# Substitutions in a nanobody against Pcc1

Our target is the transcription factor Pcc1 from Methanobrevibacter. The site we are looking at combines a helix, a strand and the loop between them.

Here is the target sequence: MNVDSPLESIKSDIAIEFENQKQAKIIYESIILEFETAPDYRSSMSLTLDEYRILIRIDAEDSTSFRASVNSAIKWIKLSLEINNLTI

And here is the starting nanobody: QVQLQESGGGLVQAGGSLRLSCTTSGFTFPIIISSWFRQAPGEEREFVGAIRGYSGRTDYADSVKGRFTISRDNAKNTFYLQMNSLKTEDTAVYYCAALTYWTTGYRRPEEYDYWGQGTQVTVSS

Here is the predicted structure of the unmutated complex.
Amino acid sequence: MNVDSPLESIKSDIAIEFENQKQAKIIYESIILEFETAPDYRSSMSLTLDEYRILIRIDAEDSTSFRASVNSAIKWIKLSLEINNLTI
Amino acid sequence: QVQLQESGGGLVQAGGSLRLSCTTSGFTFPIIISSWFRQAPGEEREFVGAIRGYSGRTDYADSVKGRFTISRDNAKNTFYLQMNSLKTEDTAVYYCAALTYWTTGYRRPEEYDYWGQGTQVTVSS
């Protein structure tokens, strides 16, 4: 695996589908605040709400930046899902 | 129908101030990033600043830091560019733009699908 820049880039599209639009919107609003207030990103990231779906695009220049970005996104999604399951 | 409309442009003396407004309508999704760009004759459209829809955190081009301030009034569906200590090099057509999703690429004009028509700002010496 080549990890040296600039010869490596990792692009990922992550789609998370929810049972309904209300749940998707609640989760989206929880994680977008975290994305907006986080320190500088090492990757290009985007976060989109599309009906029942949250779409995350990551474009990282190396595997270290990619792992950091994915881990942050997953952590925030996982926490938000746990909170919503408790408040039903 | 999504629309963005700038207002408040005009002629101002160097050292003066001007406030631009961008009124938005027709969006079915929340605006996540509200931005200002400008374009001088013969130049490419350049980033001026942006405000994030949820946190309210702002980001500015180095050339305008400390002189320009972006703010918003969600009740009026309007965001603003307060321009102070204007210089002749600030002369340009100013455009407002909006994104309905979050991206770290918001400084790049090619990320934007929604634009106003532009308003002329002329700074005279």

Numbering runs sequentially along each chain, with no antibody scheme. Every structure and binding effect here comes from prediction, and none from measurement.

On the target, the helical part of the site runs from Y28 to T37, the loop carries Y41 and S43, and the strand runs from S44 to T48. The nanobody's CDR1 and CDR2 meet the helix, while CDR3 pairs with the strand and also reaches across to the helix. We compare each variant with its parent, the best design so far.

Variant 1. Versus the parent, T104H in CDR3 is probably a far weaker binder. The threonine rests against target Y41 and M45 and makes two hydrogen bonds to the M45 backbone. Histidine yields no reliable pose, so we can only infer that its ring fits poorly where a small hydroxyl side chain sits. We keep the threonine.

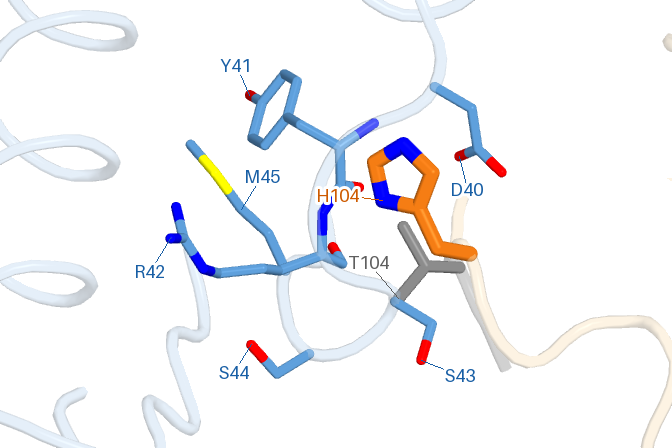
T104H is shown with the old side chain in gray, the new one in orange, and target residues, including Y41 and M45, in blue. These views use one predicted model apiece and draw its polar contacts as dashes; some don't hold up in repeat predictions, and the text doesn't count them.

Variant 2. We examine binding for I32L in CDR1, and the predicted result is a loss relative to the parent. The binder's I32 touches the target's own I32, a hydrophobic pairing on the helix. Leucine is the same size but branches differently, so shape may matter, though we have no dependable structure to check.

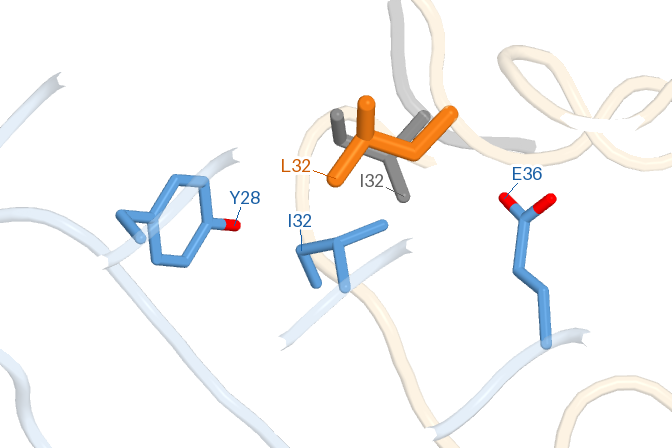
Binder substitution I32L is shown beside target Y28, I32 and E36.

Variant 3. Should R57F be made in CDR2, recognition of the target is expected to deteriorate. The arginine donates a hydrogen bond to the backbone of target T37, at the end of the helix. A phenylalanine side chain has no donor, which may explain the loss, but its placement is uncertain.

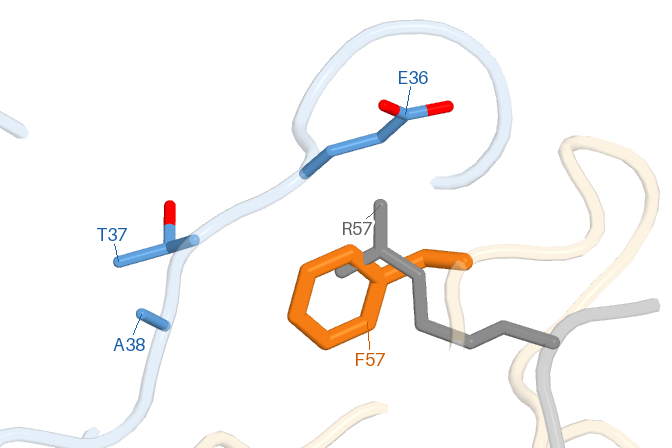
R57F is shown with target E36, T37 and A38.

Variant 4. The predicted consequence of G53W in CDR2 is weakened binding. The glycine only grazes target E36, and the tryptophan variant cannot be placed with confidence. Perhaps there is no room for the large ring, or perhaps the loop needs glycine's backbone freedom.

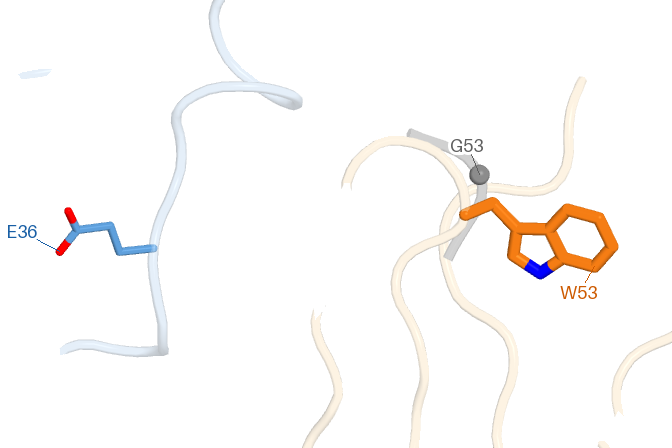
G53W is shown next to target E36.

Variant 5. Against the target, R57K makes for a worse predicted binder. Lysine keeps the positive charge of the arginine that bonds to the target's T37 backbone. We have no trustworthy pose, but alongside R57F this suggests that arginine's reach or its flat array of donors matters, and that charge alone is insufficient.

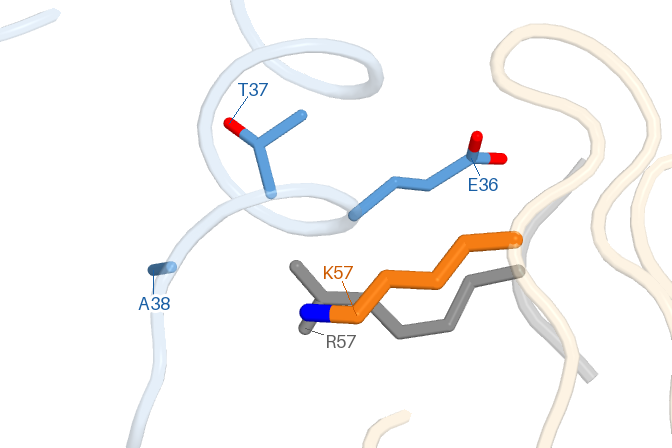
R57K is shown with target E36, T37 and A38.

Variant 6. In the predictions, T103S in CDR3 looks like a worse binder than the parent. The threonine lies against target S46 on the strand. Serine keeps the hydroxyl and drops the methyl, which could cost both packing and threonine's preference for an extended backbone. Without a reliable pose, that remains an inference.

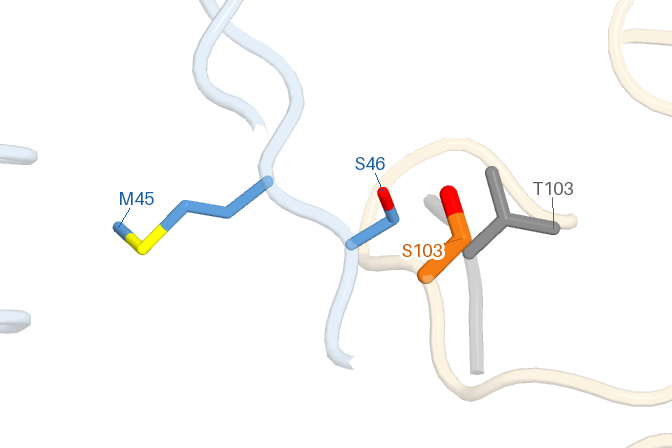
T103S is shown alongside target M45 and S46.

Variant 7. Versus the parent, R52K in CDR2 is probably the stronger binder. Arginine lies against target E36 and hydrogen-bonds to its backbone, and here lysine keeps only the packing. Elsewhere, binder R57 loses its bond to target T37, while binder W102 gains contact with target Y41 and M45. The slimmer side chain may let CDR3 settle more closely. We carry R52K forward.

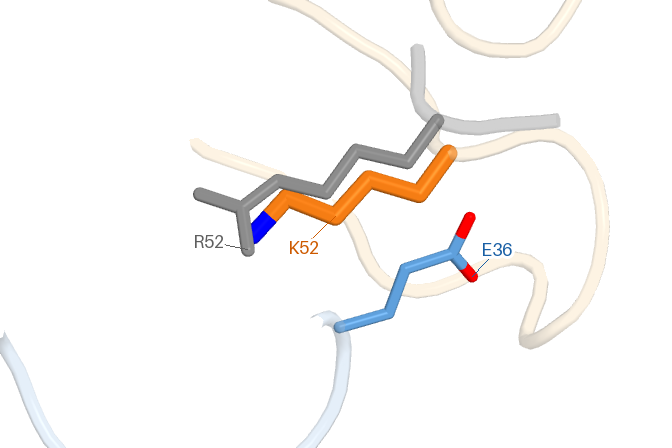
R52K is shown against target E36.

Variant 8. When we examine T104Q, the computed result is a loss of binding relative to the new parent. Glutamine keeps threonine's contacts with target Y41 and M45, including both hydrogen bonds, and reaches S43 as well. Next door, however, binder T103 loses a hydrogen bond to the M45 backbone. The longer side chain may win its extra contact by disturbing the strand pairing.

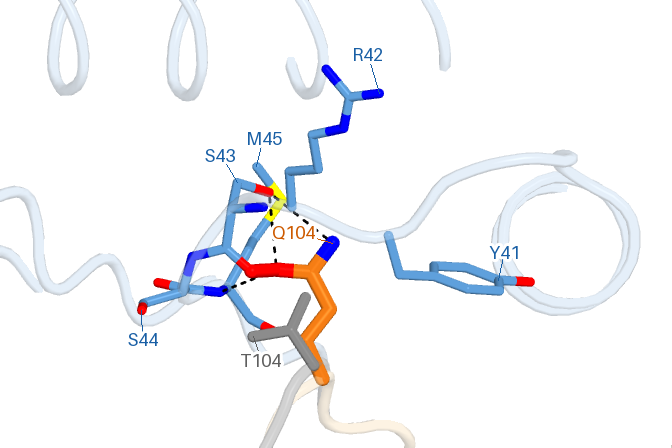
T104Q is shown with target Y41, S43 and M45 among its neighbours.

Variant 9. Should we make W102V in CDR3, recognition is predicted to deteriorate sharply. The tryptophan spans the site, touching target I32, F35 and E36 on the helix, Y41 in the loop, and M45, S46 and L47 on the strand. Its backbone also pairs with that of L47. Valine gives no convincing pose and is presumably much too short to bridge these surfaces.

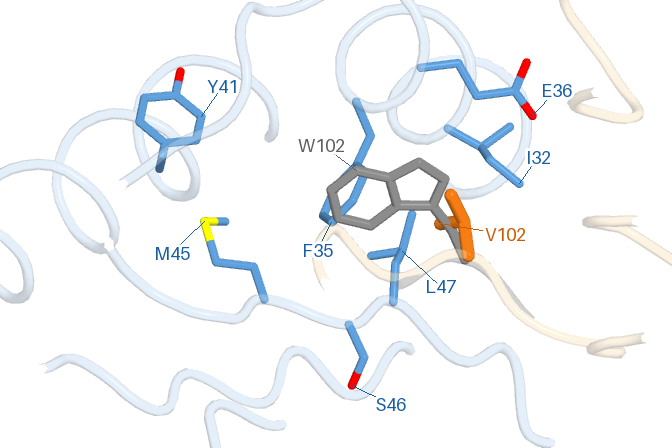
W102V is shown among target residues including I32, F35, Y41 and L47.

Variant 10. The computed consequence of G105N in CDR3 is strengthened binding. Glycine has no lasting contact with the target, whereas asparagine forms a hydrogen bond to target S44. A short amide is a natural partner for a serine hydroxyl, and it plausibly extends the grip of CDR3 along the strand. Our parent becomes R52K+G105N.

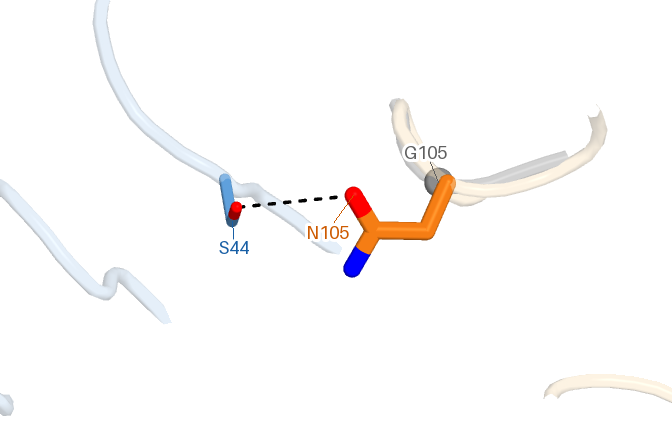
G105N is shown beside target S44.

Variant 11. Against the target, K52F is predicted to make for a better binder. In the current parent, lysine both touches target E36 and hydrogen-bonds to its backbone. Phenylalanine keeps just the packing. Its flat ring may cover the glutamate's carbon chain more effectively, although the contacts alone do not explain the gain. We carry it forward, giving R52F+G105N relative to the start.

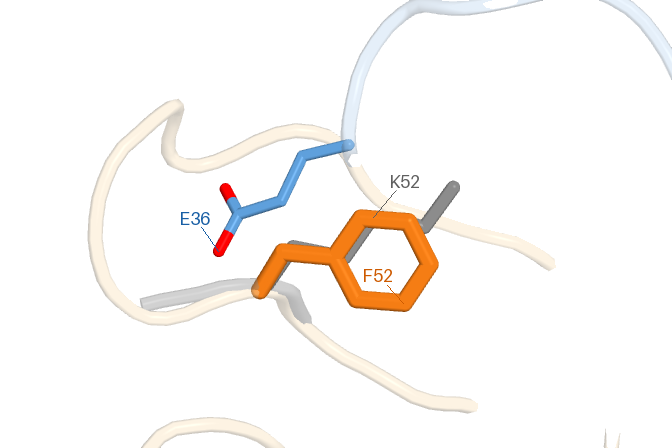
K52F is shown against target E36.

Variant 12. As modelled, W102Y looks like a worse binder than the parent. Tyrosine retains contact with target I32, F35, E36 and L47, keeps the backbone pairing, and even adds a hydrogen bond to the F35 backbone. But it no longer touches Y41, M45 or S46. The new bond apparently cannot repay the loss of tryptophan's broader surface.

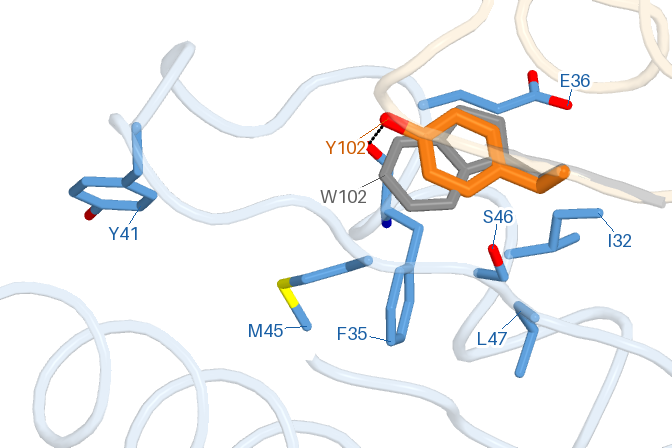
W102Y is shown among target residues including F35, Y41, M45 and L47.

Variant 13. Versus the parent, Y54L in CDR2 is probably the weaker binder. Tyrosine lies along target Y28, E29 and I32, and its backbone hydrogen-bonds to E36. Leucine touches E29, I32 and L33, giving up Y28 and that bond. Binder T104 gains a bond to the target's S43 backbone, but binder W102 loses target M45. Hydrophobicity alone seems insufficient on this stretch of helix.

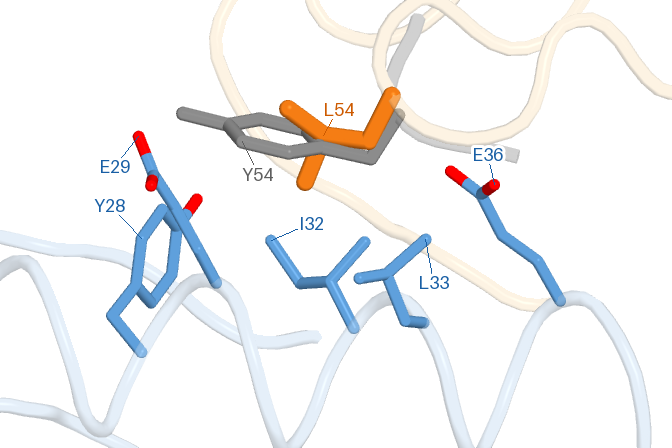
Y54L is shown with target Y28, E29, I32, L33 and E36.

Variant 14. We examine binding for W102M, and the prediction is a large loss relative to the parent. Methionine still touches target I32, F35 and E36 and keeps the backbone bond to L47, but all its packing against the loop and strand is gone. Taken with valine and tyrosine, this suggests that the position needs a broad aromatic ring, with tyrosine a partial substitute.

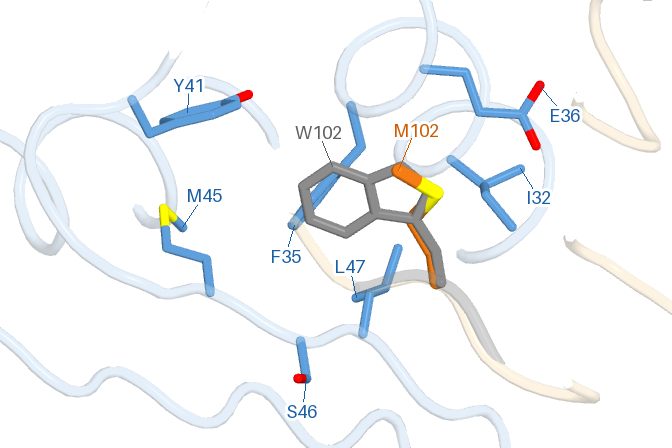
W102M is shown among target residues including I32, F35, E36 and L47.

Variant 15. Should T104L be made, recognition is expected to deteriorate greatly. Leucine keeps target Y41 but loses the packing and both hydrogen bonds at M45. The changes spread, as binder I32, Y101 and W102 lose contact with target I32, T48 and Y41, respectively. Glutamine, which preserves this position's bonds to M45, costs less, so those bonds may help hold the whole nanobody in register.

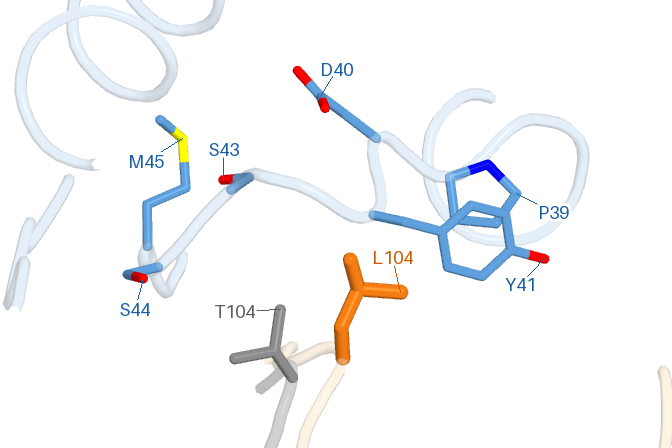
T104L is shown with target residues including Y41, S43 and M45.

Variant 16. The predicted consequence of Y101R in CDR3 is greatly weakened binding. Tyrosine lies across target S46 and T48, while arginine merely brushes these two, Y28 and L47. Binder T104 gains a bond to the target's S43 backbone, but binder Y54 loses target Y28 and binder W102 loses target M45. A rigid ring probably covers the small strand residues better than a flexible, charged chain can.

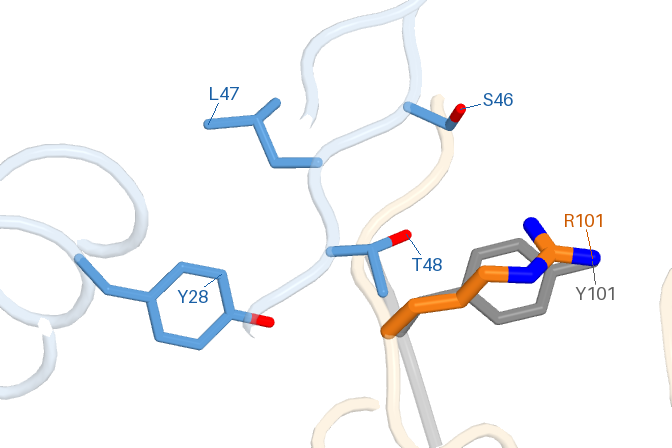
Y101R is shown with target Y28, S46, L47 and T48.

Variant 17. Against the target, Y54S makes for a far worse predicted binder. Serine retains only target I32, losing Y28, E29 and the backbone's bond to E36. Neighbouring binder S55 also stops packing against E36, and a new hydrogen bond from binder T103 to target S46 does not compensate. Serine fares worse than leucine, which suggests that coverage of the helix counts here.

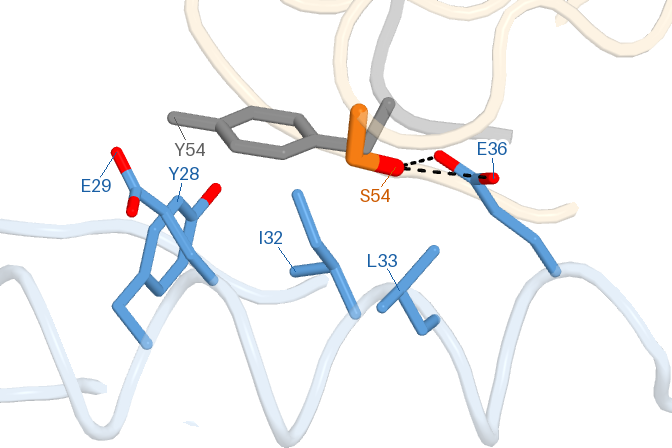
Y54S is shown with target Y28, E29, I32, L33 and E36.

That leaves R52F+G105N as our best design. It is predicted to bind far better than the start, and its modelled interface carries moderate confidence.

Here is its sequence: QVQLQESGGGLVQAGGSLRLSCTTSGFTFPIIISSWFRQAPGEEREFVGAIFGYSGRTDYADSVKGRFTISRDNAKNTFYLQMNSLKTEDTAVYYCAALTYWTTNYRRPEEYDYWGQGTQVTVSS

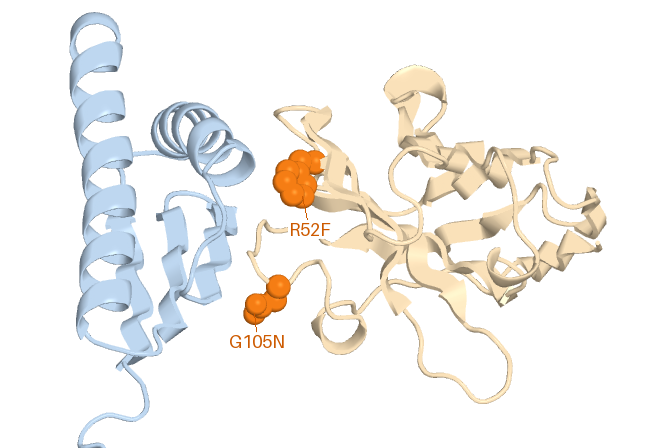
The whole final complex is shown with the target in pale blue, the binder in pale orange, and the side chains changed by R52F+G105N as orange spheres.

So what does Pcc1 want from a binder? In CDR3, the predictions favor tryptophan at 102 to bridge helix, loop and strand, with the backbone paired to target L47 and M45. Around it they favor tyrosine at 101 over target S46 and T48, compact, branched threonines at 103 and 104, and asparagine at 105 to bond with target S44.

Along the helix, they favor isoleucine at binder position 32 and tyrosine at 54. Around target E36, they favor phenylalanine at 52 for packing, glycine at 53, and arginine at 57, which bonds to the E36 backbone in the final design. Binder S55 also hydrogen-bonds to E36, though no variant tests it.

The largest predicted losses tell us what to avoid: removing the aromatic ring at 101 or 102, shrinking 54 to serine, or putting histidine or leucine at 104. Even the conservative I32L, R57K and T103S are disfavored, so similar chemistry is no guarantee of a similar fit.